# Mutations at the interface between a minibinder and an HxlR-type protein

The target was an HTH hxlR-type domain-containing protein from Pseudomonadota.

Target sequence: MRSNDFSNMACPVADILSVLGDKWTGLLLRDLMLGKNRYNDLQKSSNITNSTLSDRLKNLEQNGLVRKQRYQTRPDRYEYCLTEQGTDMAWLIMAMAKIGTKWNLSGWKNVPLRFVNKETGMPVRLGLLDEDTGEEINLENVIPVTQMLKEMPEDSDAHA

Starting binder sequence: GPSDEQIDDFIEALREILSEDQQDQFYNIIDEIVDGIKNGEFDDGDELYEYVVGNIDDIDEEKKAAIKDAIDEFEEKVAQ

All structures and effects reported here were predicted by computational modelling and, though plausible, have not been checked by experiment.

## The middle of binder helix 2

The first variant carried Y27H. In the starting design, which served as the initial parent, binder Tyr27 rested against target Tyr39 and Asn40 and donated or accepted a hydrogen bond with the latter. The mutation was predicted to be neutral and was not kept. His27 touched only Asn40, suggesting that a smaller ring could serve here and that the hydrogen bond contributed little.

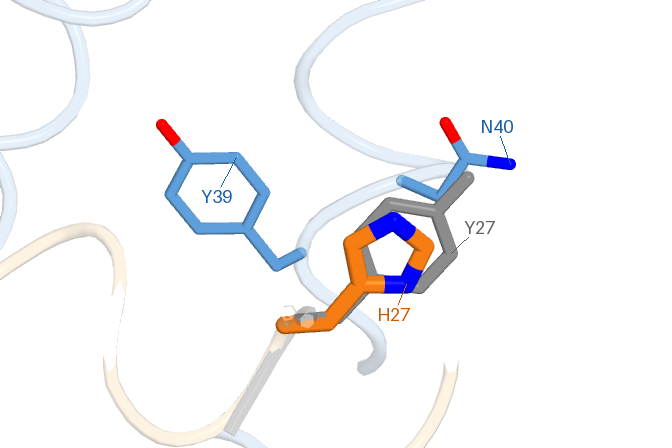
Y27H is shown with target Tyr39 and Asn40, with the old side chain in gray, the new one in orange and target residues in blue. Each close-up shows one of several predicted models, with close polar atoms joined by dashes; the text counts only contacts that most of the models share.

E32K reversed the charge of binder Glu32, which had no persistent contact with the target. Predicted binding was essentially unchanged, and the parent was retained. Lys32 found no lasting partner either, consistent with a position that mattered little in this design.

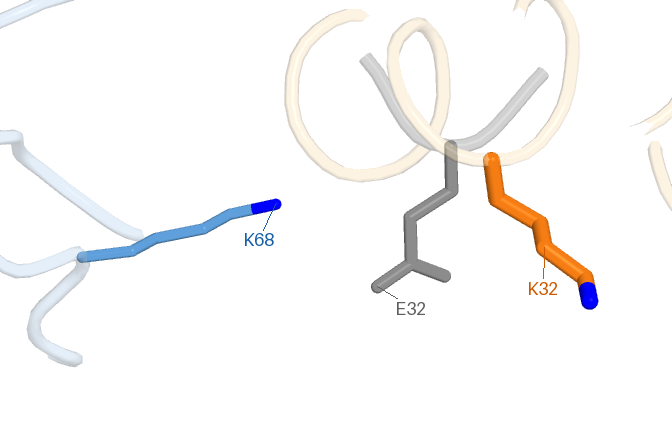
E32K is shown with target Lys68.

D31Y replaced an aspartate that formed a salt bridge with target Lys68 and a hydrogen bond with Tyr80, but also lay near the like-charged Glu61. The calculation neither favored nor disfavored it, so Asp31 stayed. The tyrosine lay against target Ser54, Leu57, Lys58 and Glu61 and hydrogen-bonded to Glu61. Meanwhile, binder Glu32 paired with target Lys68, and binder Val34 lost contact with target Ser51. These gains and losses may have roughly cancelled.

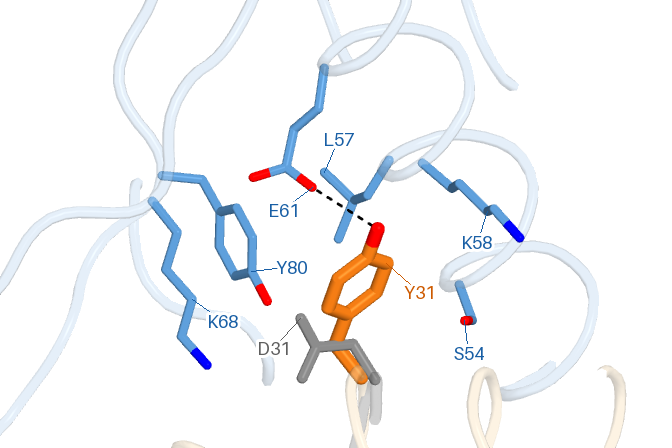
D31Y is shown with target Ser54, Leu57, Lys58, Glu61, Lys68 and Tyr80.

One helical turn along, D35Q removed the charge of binder Asp35, which leaned on target Lys58 and formed a salt bridge with it. The mutation was predicted to strengthen binding, and this variant became the parent. Gln35 still touched Lys58 and added hydrogen bonds to target Ser54 and Asp55. A longer, neutral amide probably suited this patch of mixed charge, since it can donate a hydrogen bond to a carboxylate that aspartate would repel.

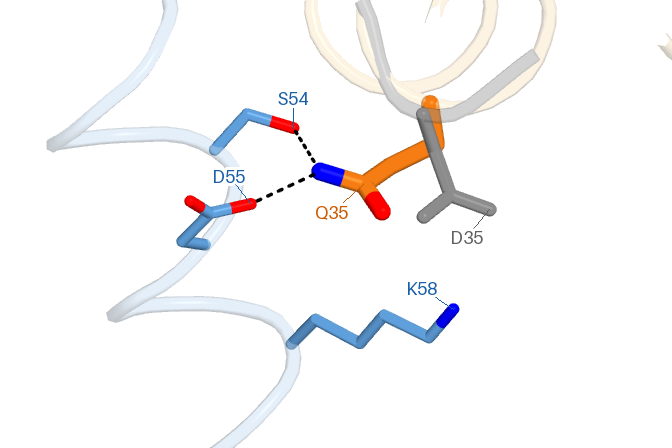
D35Q is shown with target Ser54, Asp55 and Lys58.

V34N put a polar amide in place of binder Val34, which now sat against target Asn50 and Ser54. The predicted effect was strongly negative, and the mutation was discarded. The binder could not be placed reliably on the target, leaving no new contacts to interpret. Burying an amide where a nonpolar group had fitted may have been costly, and asparagine is also a poor helix former.

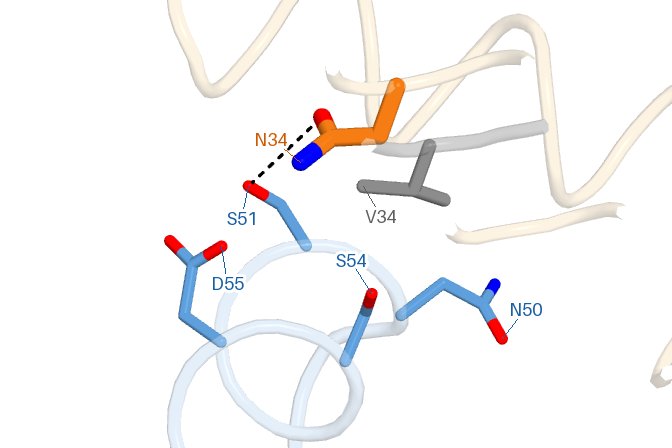
V34N is shown with target Asn50, Ser51, Ser54 and Asp55.

## Binder helix 4 and the helix 1 contacts

I67R introduced a charge at binder Ile67, a helix 4 residue without stable target contacts. It was predicted to diminish binding sharply, so isoleucine was retained. Arg67 did not engage the target either, and the contacts therefore offered no explanation. One possibility is that arginine disturbed the binder's own fold.

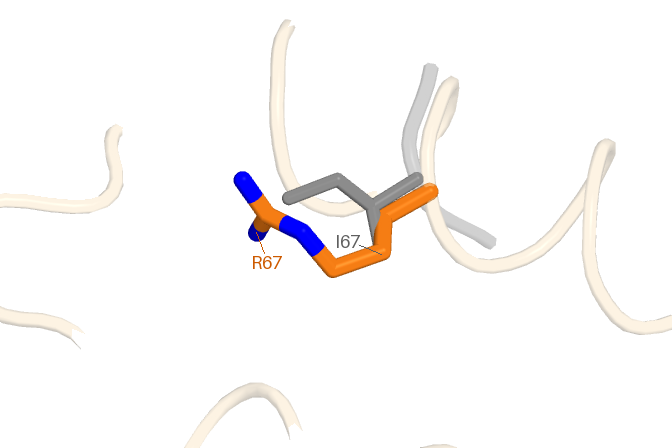
I67R is shown, with no target residue near enough to be drawn.

In helix 1, E12N shortened and neutralized binder Glu12, which hydrogen-bonded to target Asn50. The calculation was indifferent to the change, and the parent stood. Asn12 bonded to the same partner, implying that this contact did not require a negative charge.

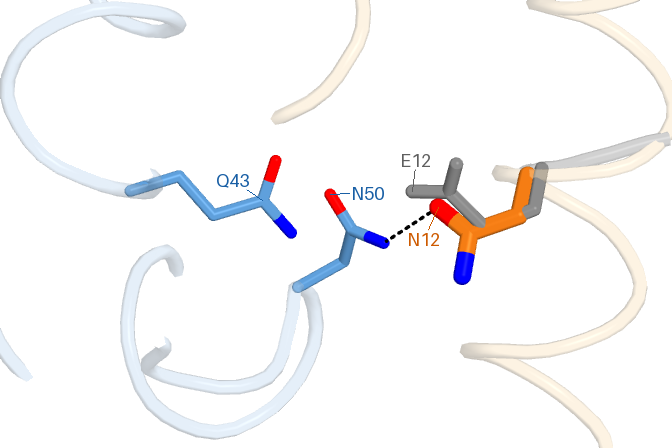
E12N is shown with target Gln43 and Asn50.

D8H altered binder Asp8, which touched target Thr49 and hydrogen-bonded to both the backbone and side chain of Asn50. The variant was strongly disfavored by the calculation and was dropped. His8 made the same set of contacts, which left the result unexplained. Because target Asn50 lies at the start of a helix, where backbone NH groups often welcome a carboxylate, the lost charge may have mattered.

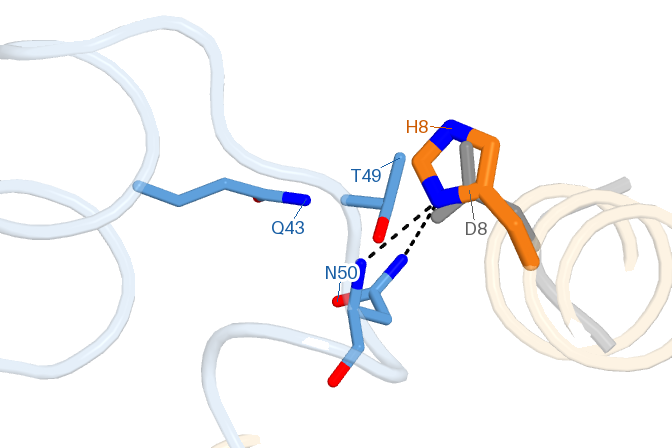
D8H is shown with target Gln43, Thr49 and Asn50.

## Helix 2 opposite target Tyr39 and Asp55

Y27R exchanged the ring of binder Tyr27, still lying against target Tyr39 and Asn40, for a long, charged side chain. It was predicted to be highly deleterious and was not adopted. No dependable bound arrangement emerged. Given that histidine had been tolerated, the site may prefer a largely uncharged ring to a flexible cation.

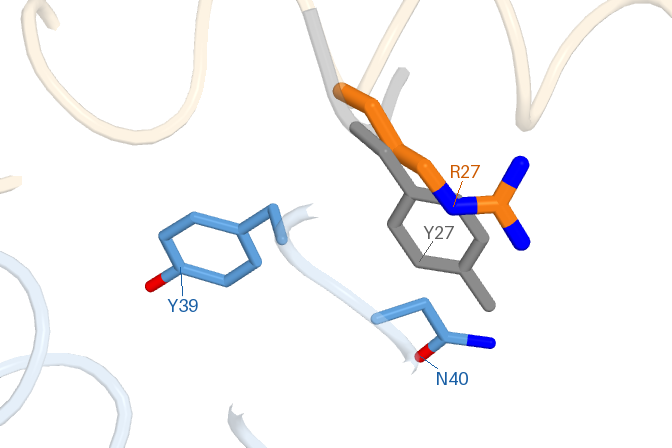
Y27R is shown with target Tyr39 and Asn40.

I30Y enlarged binder Ile30, another neighbor of target Tyr39. The mutation was predicted to weaken binding greatly, and the parent was kept. The modelled complex was again too uncertain to assign contacts. Tyrosine may have been too bulky or too polar for the space that isoleucine occupied.

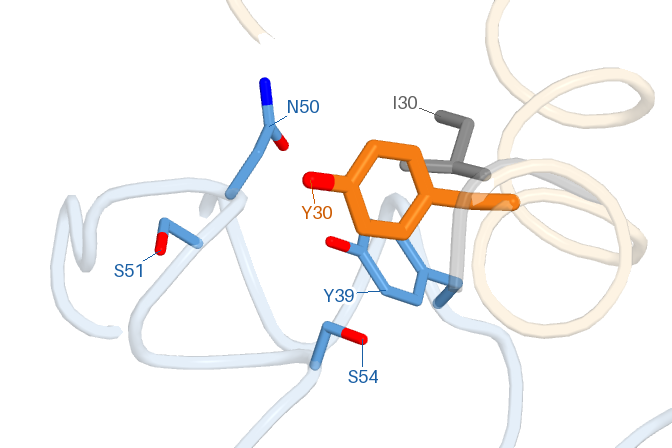
I30Y is shown with target Tyr39, Asn50, Ser51 and Ser54.

K38S truncated binder Lys38, which touched and hydrogen-bonded to target Ser51 and formed a salt bridge with Asp55. The predicted effect was negative, so lysine remained. Ser38 made no sustained contact, and binder Gln35 also lost its hydrogen bond to target Asp55. Serine presumably lacked both the reach and the charge to engage this acidic site.

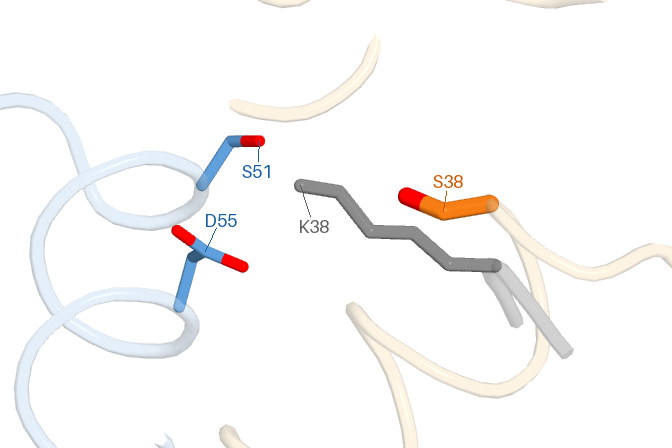
K38S is shown with target Ser51 and Asp55.

## The target strands and the neighboring helix

N28D added a negative charge at binder Asn28, which rested on target Tyr78, hydrogen-bonded to the backbones of Asp76 and Tyr78, and bonded through its own backbone to target Lys68. The mutation was predicted to boost binding markedly and joined D35Q in the parent. Asp28 lay against target Arg77 in a salt bridge and hydrogen-bonded to Tyr71.

Helix 1 contacts shifted as well. Binder Asp8 traded target Thr49 and the Asn50 backbone for hydrogen bonds to Ser51, while binder Asp4 lost its bond to Ser51 and approached the like-charged target Asp55. Pairing with Arg77, achieved with almost no change in side-chain size, was the likeliest source of the gain.

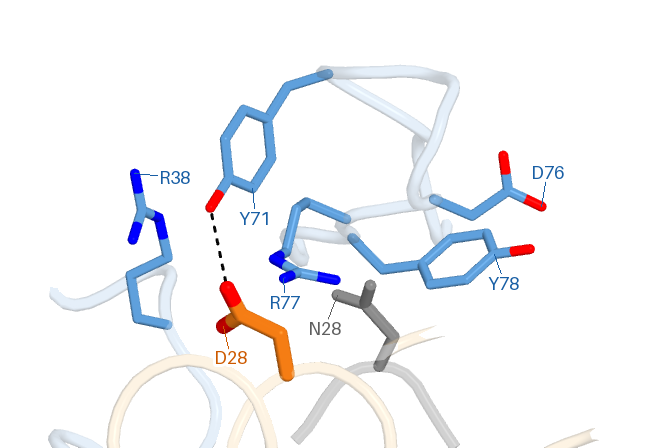
N28D is shown with target Arg38, Tyr71, Asp76, Arg77 and Tyr78.

V34N was then applied to this parent, in which binder Val34 contacted target Ser54. The calculation again disfavored it heavily, and valine stayed. This time Asn34 could be seen against Ser54, but binder Gln35 lost its hydrogen bonds to the side chains of target Ser54 and Asp55 and bonded to the Ser54 backbone instead. Similar results in both backgrounds suggested that a small nonpolar residue suited position 34 better.

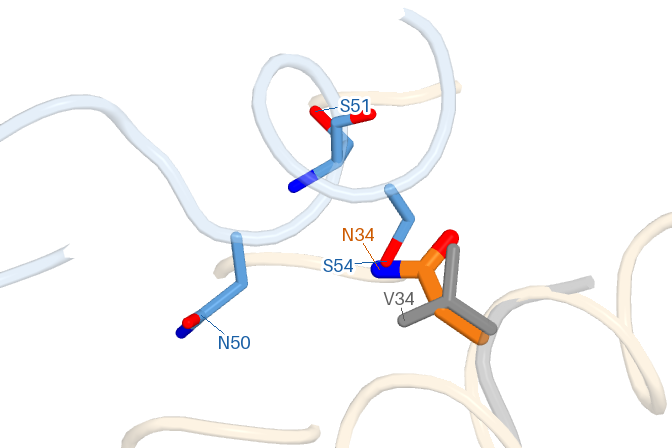
V34N is shown with target Asn50, Ser51 and Ser54.

E32F placed an aromatic ring at binder Glu32, which by now touched target Lys68 and Tyr78 and formed a salt bridge with the lysine. It was predicted to weaken binding and was set aside. Phe32 had no regular target partner, binder Asp28 lost its bond to target Tyr71, and helix 1 largely resumed its earlier contacts. Loss of the salt bridge was a plausible cause, as E32K had been neutral in a parent lacking that bridge.

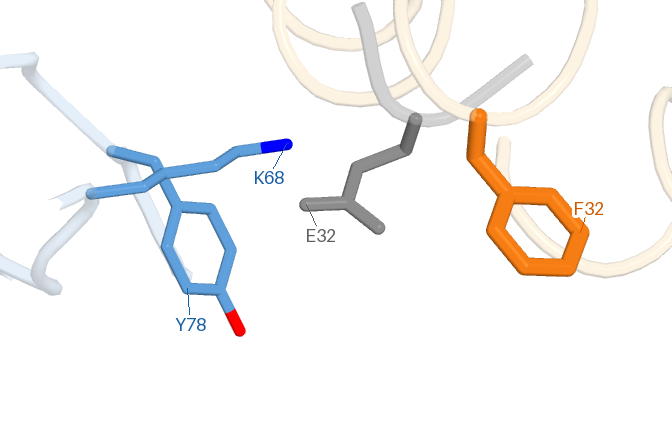
E32F is shown with target Lys68 and Tyr78.

D8T replaced binder Asp8, which in this parent hydrogen-bonded to the backbone and side chain of target Ser51. The predicted effect was large and negative, and aspartate was retained. Thr8 only grazed target Thr49, and binder Gln35 lost its bonds to the target Ser54 and Asp55 side chains. New hydrogen bonds from binder Asp4, Gln35 and Lys38 apparently did not compensate. Together with D8H, this pointed to a preference for the carboxylate itself.

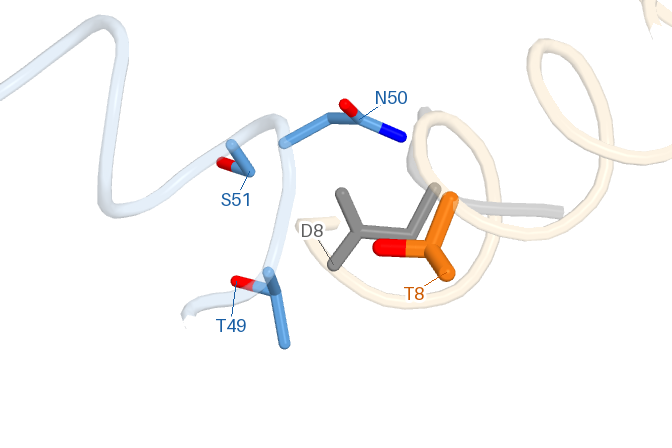
D8T is shown with target Thr49, Asn50 and Ser51.

D31V substituted a small hydrophobic residue for binder Asp31, which now touched target Tyr39 and Tyr80, hydrogen-bonded to Ser54 and Tyr80, and paired with Lys68. The mutation was predicted to be beneficial and was carried forward. Val31 nestled against target Tyr39, Ser54 and Leu57, probably covering nonpolar surface without the cost of burying a charge. The larger tyrosine had brought no gain here, although in a different parent. Helix 1 contacts reverted and binder Asp28 lost its bond to target Tyr71, but the same shifts had accompanied E32F and were unlikely to explain the improvement.

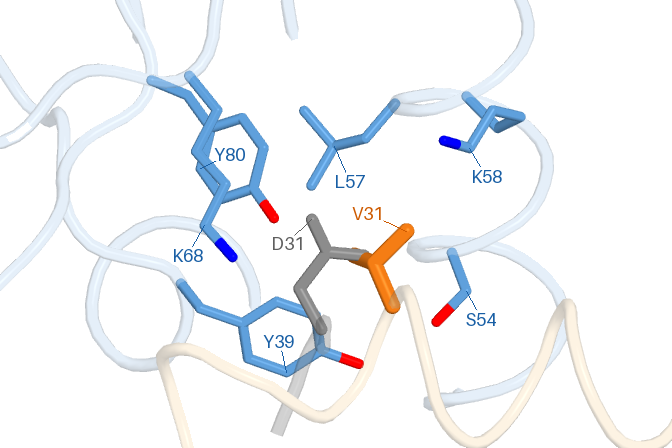
D31V is shown with target Tyr39, Ser54, Leu57, Lys58, Lys68 and Tyr80.

## The interface as a whole

The best design was N28D+D31V+D35Q. It was strongly favored over the starting design by the calculation, and its interface was modelled with confidence.

Final binder sequence: GPSDEQIDDFIEALREILSEDQQDQFYDIIVEIVQGIKNGEFDDGDELYEYVVGNIDDIDEEKKAAIKDAIDEFEEKVAQ

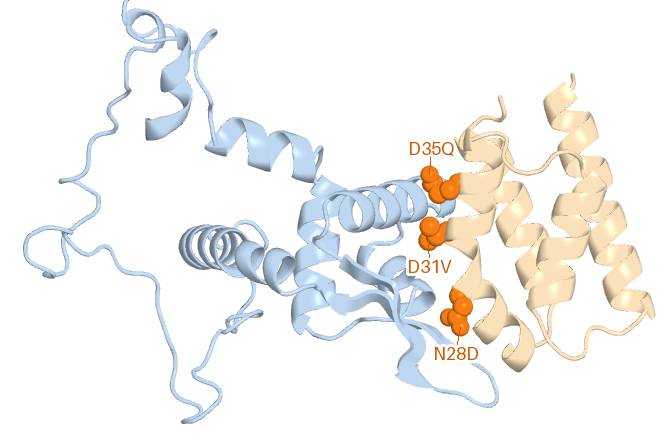
The final complex is shown with the target in pale blue, the binder in pale orange and the side chains changed by N28D+D31V+D35Q as orange spheres.

Overall, the predictions favored a binder helix with a compact nonpolar center. Binder Ile30, Val31 and Val34 together covered target Tyr39, Ser54 and Leu57, beside a ring at position 27 that faced target Asn40. On one flank, acidic binder residues at 24, 28 and 32 met target Arg77 and Lys68, although position 24 was never varied. On the other, a neutral amide at 35 and a lysine at 38 suited target Asp55 and its neighbors. In helix 1, aspartate was preferred at position 8, near target Asn50 and Ser51, whereas position 12 accepted glutamate or asparagine.

The calculations argued against arginine at binder position 27, tyrosine at 30, asparagine at 34, histidine or threonine at 8, and removal of established salt bridges at 32 or 38. They also favored keeping hydrophobic Ile67 over a charged arginine, even though neither contacted the target.